Q: The target is a PemK family transcriptional regulator from Bacillales, with this sequence: MNRYQEYIRQCRANASHGEFFFAKFILPNGVPTERPVFVISDDNDKNDVVICVCTKHPPRDDSEFDYAINIRRKEGSLRTNKIYTVEREQLLNPIRYTIDPDDYTEIINKIKNAIRV

The starting minibinder is: DLEEVREQIASLNKILRAMLRAVERGDDKRAKRLFERFKDKMDDYMEDARDLMESPDPKIRRSGEELKELFQKILNERMSKIDEVFEERKRRQ

Here is the predicted structure of the unmutated complex.
């Protein structure tokens, strides 16, 4: 394992809330895909992490769950109702993108509303 | 575009060669800065490959997959060499 592979391994292991990553998913038809995700859990679980999925589509006009993002100047959405537990091994590389700190509470509230029972 | 791919590969190799020289000289601060630059470039080029992999044209999707594999091959060959040189230097000191 070279130093870049070790760097990625450490990023996966330490991934915690507020961080963006590319992650791999297997679609129902068996086709692999890679999408940006937003980590919403802490680093206290060594195997799993909770994430929200991102899309390349802009926020839907009347959705209460979409939050606008602009990763690498490409318009997209963080969909706070698309919540999944994934294995840390499904995280690929980190994304250097930061949510405006003033908006973080808004995003957390959207997530809470999506899972309200 | 073959010319853009050639430029991307040349850019990665230039950074890796400079990084190898820095490790050989014991200039660890420069090697660290070059490693940060390599990470940035690798992320950019991998995202470009991922964009191709989402094309509706199957030939373009295949090209994106092959490009991603090529970047990872360059990583495995060149970065592993740099680590070997770093470890050899440490053993001699």
């Amino acid at each position: 394992m070279n130093r870049y592979q070790e760097y990625i391994r450490q990023c996966r292991a330490n991934a915690s809330h507020g961080e963006f990553f590319f992650a791999k998913f297997i679609l129902p038809n068996g086709v692999p895909t890679e999408r940006p995700v937003f980590v919403i859990s802490d680093d206290n679980d060594k195997n799993d992490v909770v994430i929200c999925v991102c899309t390349k589509h802009p926020p839907r006009d009347d959705s209460e769950f979409d939050y606008a993002i602009n990763i690498r100047r490409k318009e997209g959405s963080l969909r706070t109702n698309k919540i999944y537990t994934v294995e840390r091994e499904q995280l690929l590389n980190p994304i250097r993108y930061t949510i405006d700190p003033d908006d973080y509470t808004e995003i957390i509230n959207k997530i809470k509303n999506a899972i309200r029972v | 575009d073959l010319e853009e791919v050639r430029e991307q590969i040349a850019s990665l190799n230039k950074i890796l060669r400079a990084m190898l020289r820095a490790v050989e000289r014991g200039d660890d601060k420069r090697a660290k800065r070059l490693f940060e630059r390599f990470k940035d470039k690798m992320d950019d080029y991998m995202e470009d490959a991922r964009d191709l992999m989402e094309s509706p044209d199957p030939k373009i999707r295949r090209s994106g997959e092959e490009l991603k594999e090529l970047f990872q091959k360059i990583l495995n060959e060149r970065m592993s060499k740099i680590d070997e040189v770093f470890e050899e230097r440490k053993r001699r000191q």

A: All structures and binding outcomes here are computed, not measured.

Q: What do the binder mutations K39L, M79F and S80D do together?

A: The variant is predicted to bind worse, so the starting design stays. Originally, K39 lies against the target's Y4 and Y7, M79 against N2 and R3, and S80 grazes N2. The variant has no reliable placement, leaving the cause open.

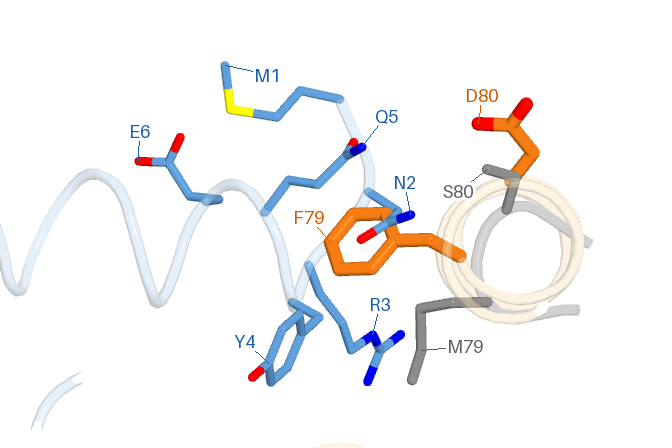
M79F and S80D overlaid on the earlier pose near target N2, R3 and Y4, with old side chains gray, new ones orange and target residues blue. The close-ups each come from a single predicted structure, whose polar contacts are dashed; the discussion ignores those that don't recur across predictions.

Q: What about M46N, in the binder's second helix?

A: Predicted binding is far worse, and the mutation is dropped. M46 has no lasting target contact and the variant's position is uncertain, so contacts cannot explain this.

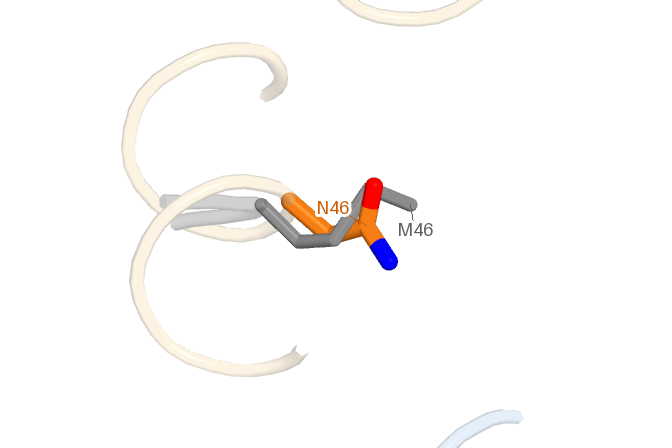
M46N overlaid on the earlier pose, with no target residue close enough to draw.

Q: And R25A with E54D?

A: This pair is predicted to bind better and becomes the best design so far. Position 25, in the first helix, stays off the target. The shorter D54 keeps the salt bridge to target K56 and now also packs against it, which may explain the gain, though neither mutation is isolated.

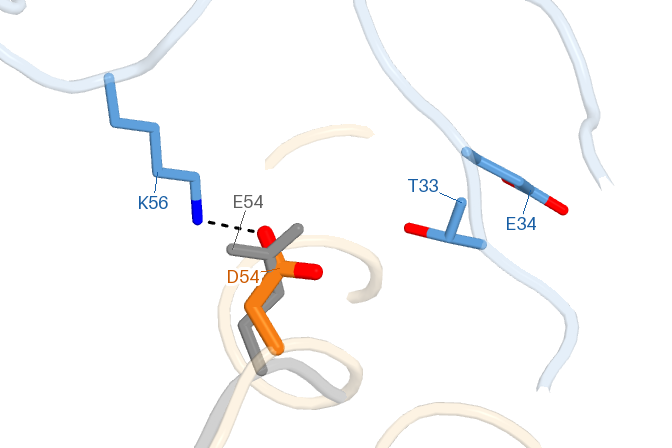
E54D with target T33, E34 and K56.

Q: How does M79F fare alone?

A: It is predicted to bind worse and is set aside. In the third helix, the ring reaches target Y4 but gives up methionine's contact with R3. New hydrogen bonds from binder D43 to target Y4 and Y7 apparently do not compensate.

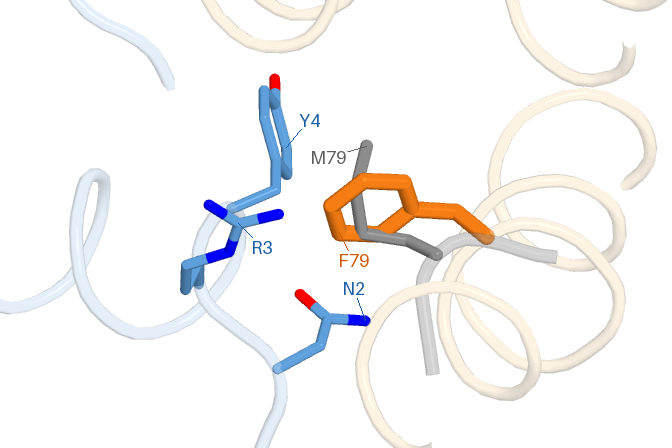
M79F with target N2, R3 and Y4.

Q: Suppose M46N, M79F and F86D come together?

A: The prediction is better binding, and all three carry forward. N46 meets target N93, and F79 covers N2, R3 and Y4. Where F86 only brushed target R3, D86 forms a salt bridge. Some contacts fade, including binder D54's bridge to K56. M46N and M79F each lost alone, so their value seems to depend on context, perhaps on the acid at 86.

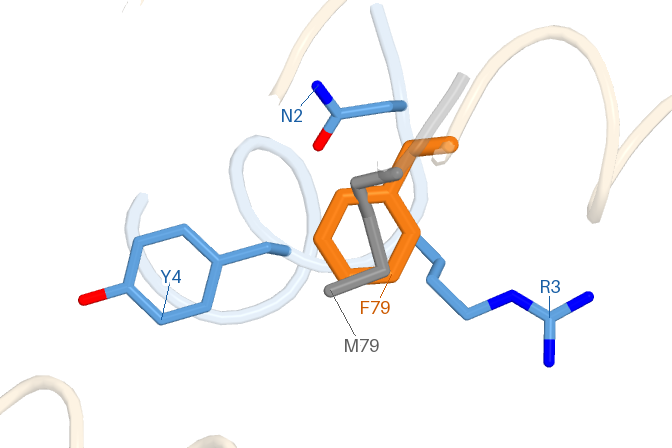
M79F beside target N2, R3 and Y4.

Q: What comes of Q8D, K59E and L75M?

A: Predicted binding is about the same, so none is kept. Binder positions 8 and 59 stay clear of the target, and M75, like the leucine, only skims the area around target N2.

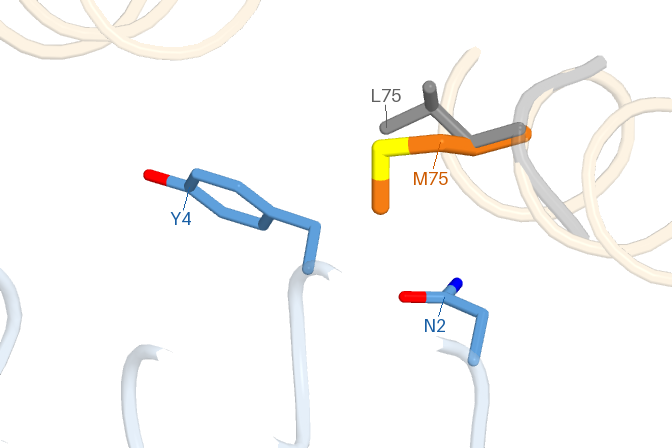
L75M with target N2 and Y4.

Q: And R50L with F79E?

A: This variant is predicted to bind far worse and is discarded. R50 had rested on target F22, paired with E34 and hydrogen-bonded to N93; leucine cannot make those polar links. Glutamate also removes F79's ring from target Y4. Either could matter, but no dependable pose emerges.

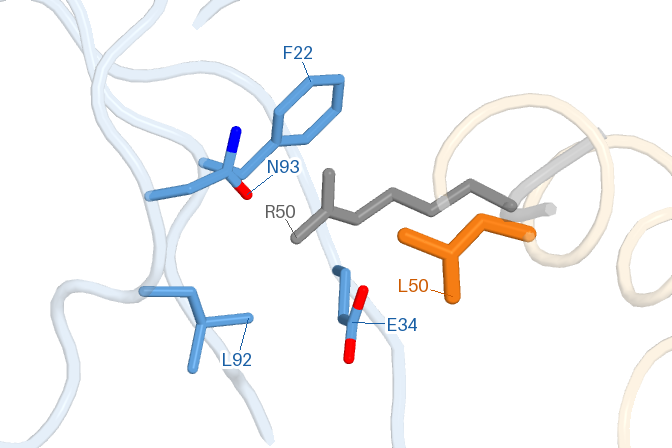
R50L overlaid on the earlier pose, with target F22, E34, L92 and N93.

Q: What happens with D43E and D86N?

A: Binding is predicted to worsen, so both are dropped. E43 keeps the salt bridge to target R96 and adds contact with its backbone and I95. Neutral N86, however, loses the bridge to target R3, a plausible cost.

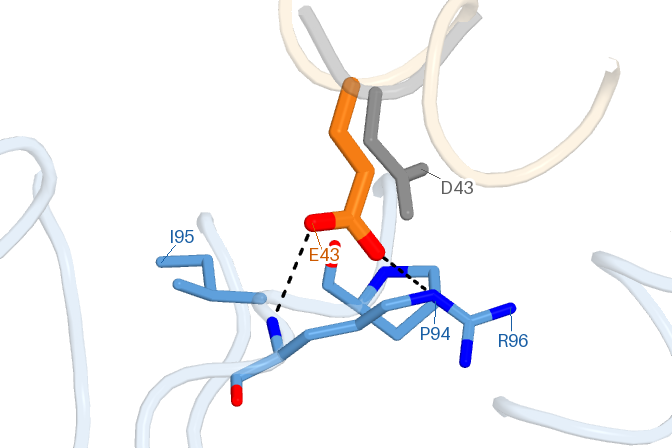
D43E with target P94, I95 and R96.

Q: How about D44W with N46Q?

A: The pair is predicted to bind far worse and is not kept. Bulky tryptophan cannot replace D44's salt bridge to target R72, and glutamine lengthens the side chain resting on N93. Without a trustworthy pose, these remain possible explanations.

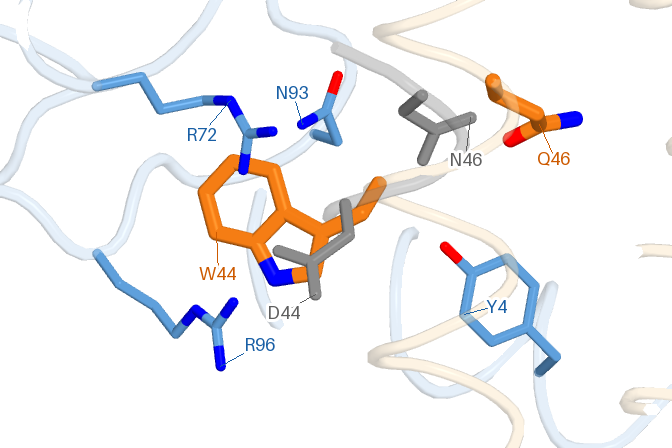
D44W and N46Q overlaid on the earlier pose, with target Y4, R72, N93 and R96.

Q: What of F35Y, D43E and D86S?

A: Predicted binding is worse, leaving the best design so far in place. Y35 retains target R3 but loses Y4, E43 still pairs with R96, and S86 gives up the bridge to R3. Losing that charge may hurt, but both variants removing it also carry D43E.

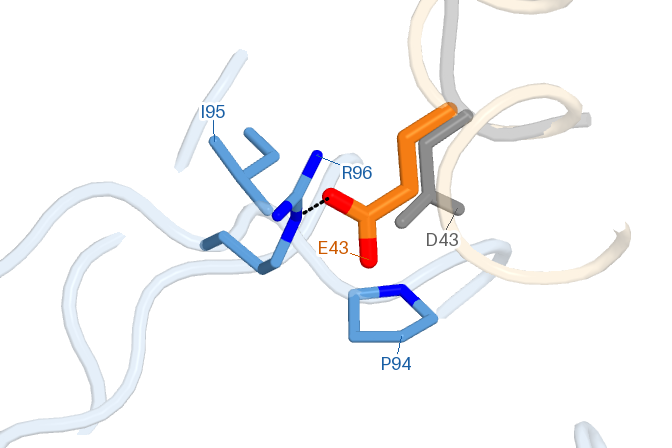
D43E beside target P94, I95 and R96.

Q: What does K39L do by itself?

A: It is predicted to bind better and is kept. Leucine preserves packing on target Y4 and Y7 and adds R96, whose salt bridge shifts from binder D43 to E36. A neutral, hydrophobic side chain probably suits these rings and the nearby arginine better than a positive lysine.

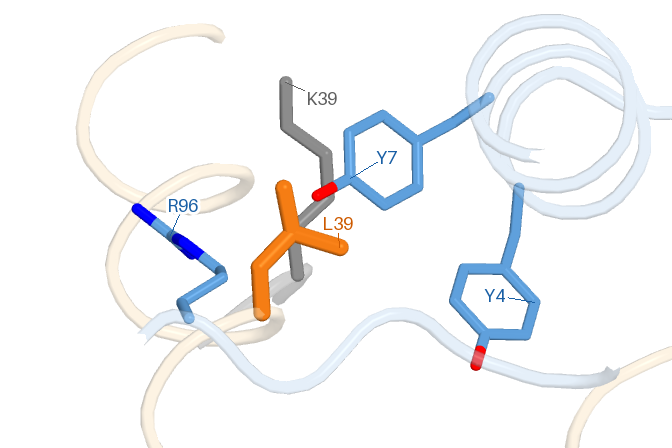
K39L with target Y4, Y7 and R96.

Q: And K68R with S80D, both in the third helix?

A: Together they improve predicted binding, and both carry forward. R68 pairs with target E34, as lysine could. D80 hydrogen-bonds to target N2, which serine only grazed, and binder L75 regains Y4. The credit cannot be divided.

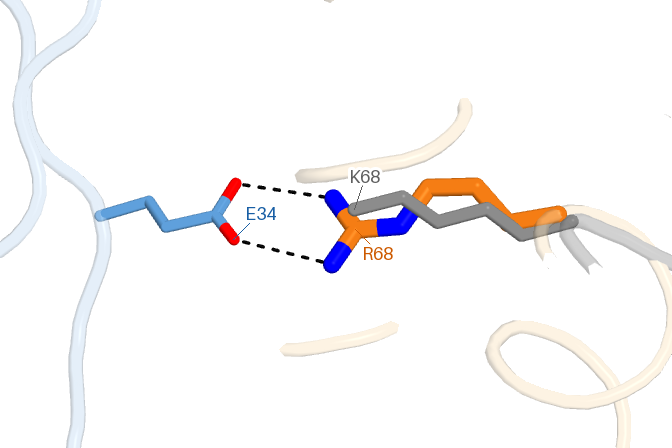
K68R with target E34.

Q: What follows from D43T and E47F?

A: Predicted binding is far worse, so neither is taken up. D43 had touched target R72 and R96, while E47 bridged to R72 and lay against K74. Both acids vanish from a positive patch, but the variant's placement is too uncertain to show the cause.

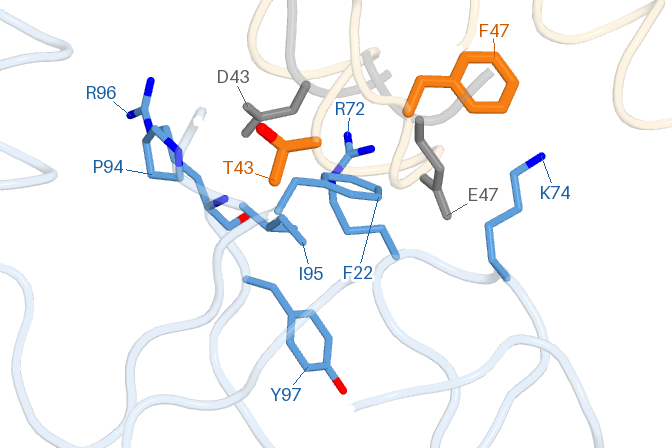
D43T and E47F overlaid on the earlier pose, with target F22, R72, K74, I95 and R96.

Q: And D43T with L75M?

A: This combination is predicted to bind better and becomes the best design so far. T43 trades contact with target R96 for I95, which may suit its methyl group, and still touches R72. Binder D40 switches its bridge from R96 to R72, while M75 keeps leucine's contact with Y4. Threonine is evidently tolerated, casting suspicion on E47F in the previous variant.

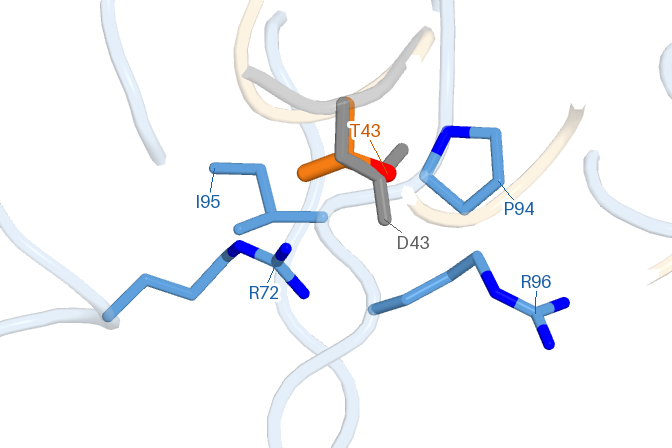
D43T with target R72, P94, I95 and R96.

Q: How do E47Q, D54R and D80G fare?

A: They are predicted to bind far worse and are discarded. Q47 keeps target F22 but trades K74 for R72. R54 loses the bridge to K56 and brings positive charge near target R35, while G80 loses the hydrogen bond to N2. Stripping acids from a binder facing such a basic surface probably contributes.

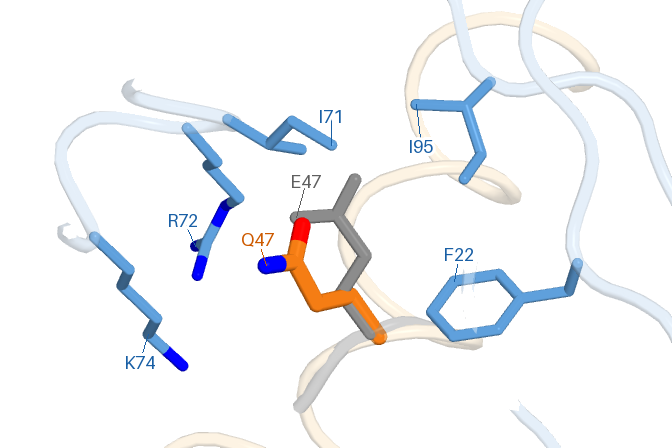
E47Q with target F22, I71, R72, K74 and I95.

Q: What about L39M with E47Y?

A: Predicted binding is essentially unchanged, and the best design so far stands. M39 matches leucine's contacts. Y47 keeps target F22 and K74 and spreads onto P36, I71, R72 and I95. A ring can therefore fit, but broader contact brings this pair no clear gain.

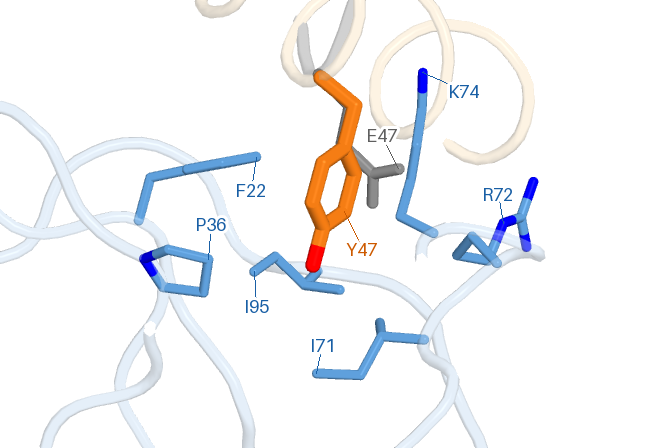
E47Y with target F22, P36, I71, R72, K74 and I95.

Q: And E36L, D40E and D44A, along the second helix?

A: The variant is predicted to bind worse and is dropped. L36 loses the salt bridge to target R96, E40 the one to R72, and A44 those to R72 and R73. Since E40 is still acidic, geometry seems to matter alongside charge.

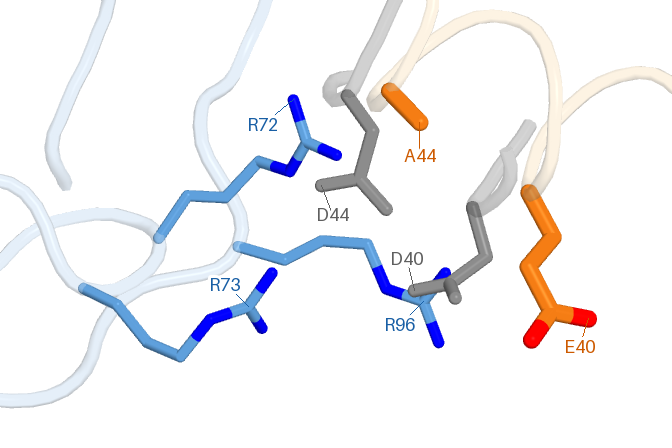
D44A and D40E with target R72, R73 and R96.

Q: What do E47D and D51E do?

A: Worse binding is predicted, and neither is kept. The shorter D47 leaves target F22 and K74 for R72. E51 still pairs with K74, but binder D54 loses K56. Charge is conserved, so side-chain reach is the likely issue.

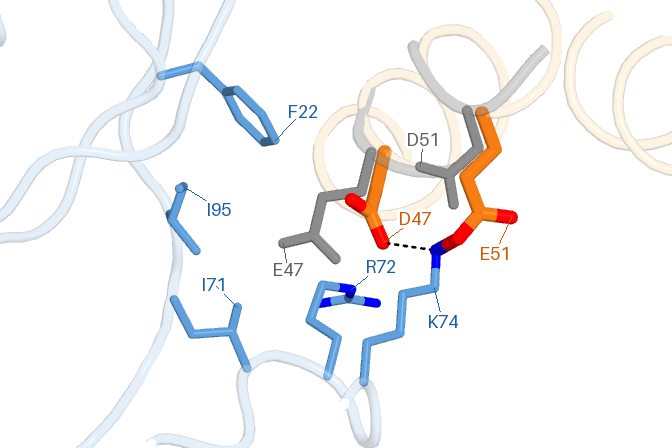
E47D and D51E with target F22, I71, R72, K74 and I95.

Q: Which design is best overall?

A: The one carrying R25A, K39L, D43T, M46N, E54D, K68R, L75M, M79F, S80D and F86D. It is predicted to bind far better than the start, with a confidently modelled interface. Its sequence is: DLEEVREQIASLNKILRAMLRAVEAGDDKRAKRLFERFLDKMTDYNEDARDLMDSPDPKIRRSGEELRELFQKIMNERFDKIDEVDEERKRRQ

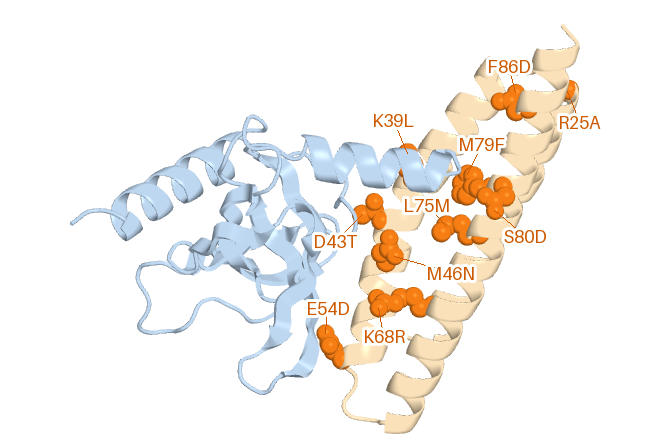
The final complex, target pale blue and binder pale orange, with side chains that differ from the start as orange spheres.

Q: What does this target want from a binder?

A: The predictions favor hydrophobic packing around target Y4, supplied by binder F35, F38, L39, M42, M75 and F79, with the ring at 79 dependent on context. Nearby, binder D83 and D86 pair with target R3, and D80 hydrogen-bonds to N2.

They also favor acids along the second helix: E36 for target R96, D40 and D44 for R72 and R73, D48 and D51 for K74, and D54 for K56. Among these, binder T43 fits against I95, N46 against N93, and E47 reaches F22 and K74. Positive charge belongs opposite target E34, at binder R50 and R68.

The predictions argue against lysine at 39, a positive residue at 54, losing R50, and neutralizing the acids that face target arginines, with position 43 an exception. Even swaps between aspartate and glutamate need care. Most of these lessons come from combined mutations, so individual contributions remain inferences.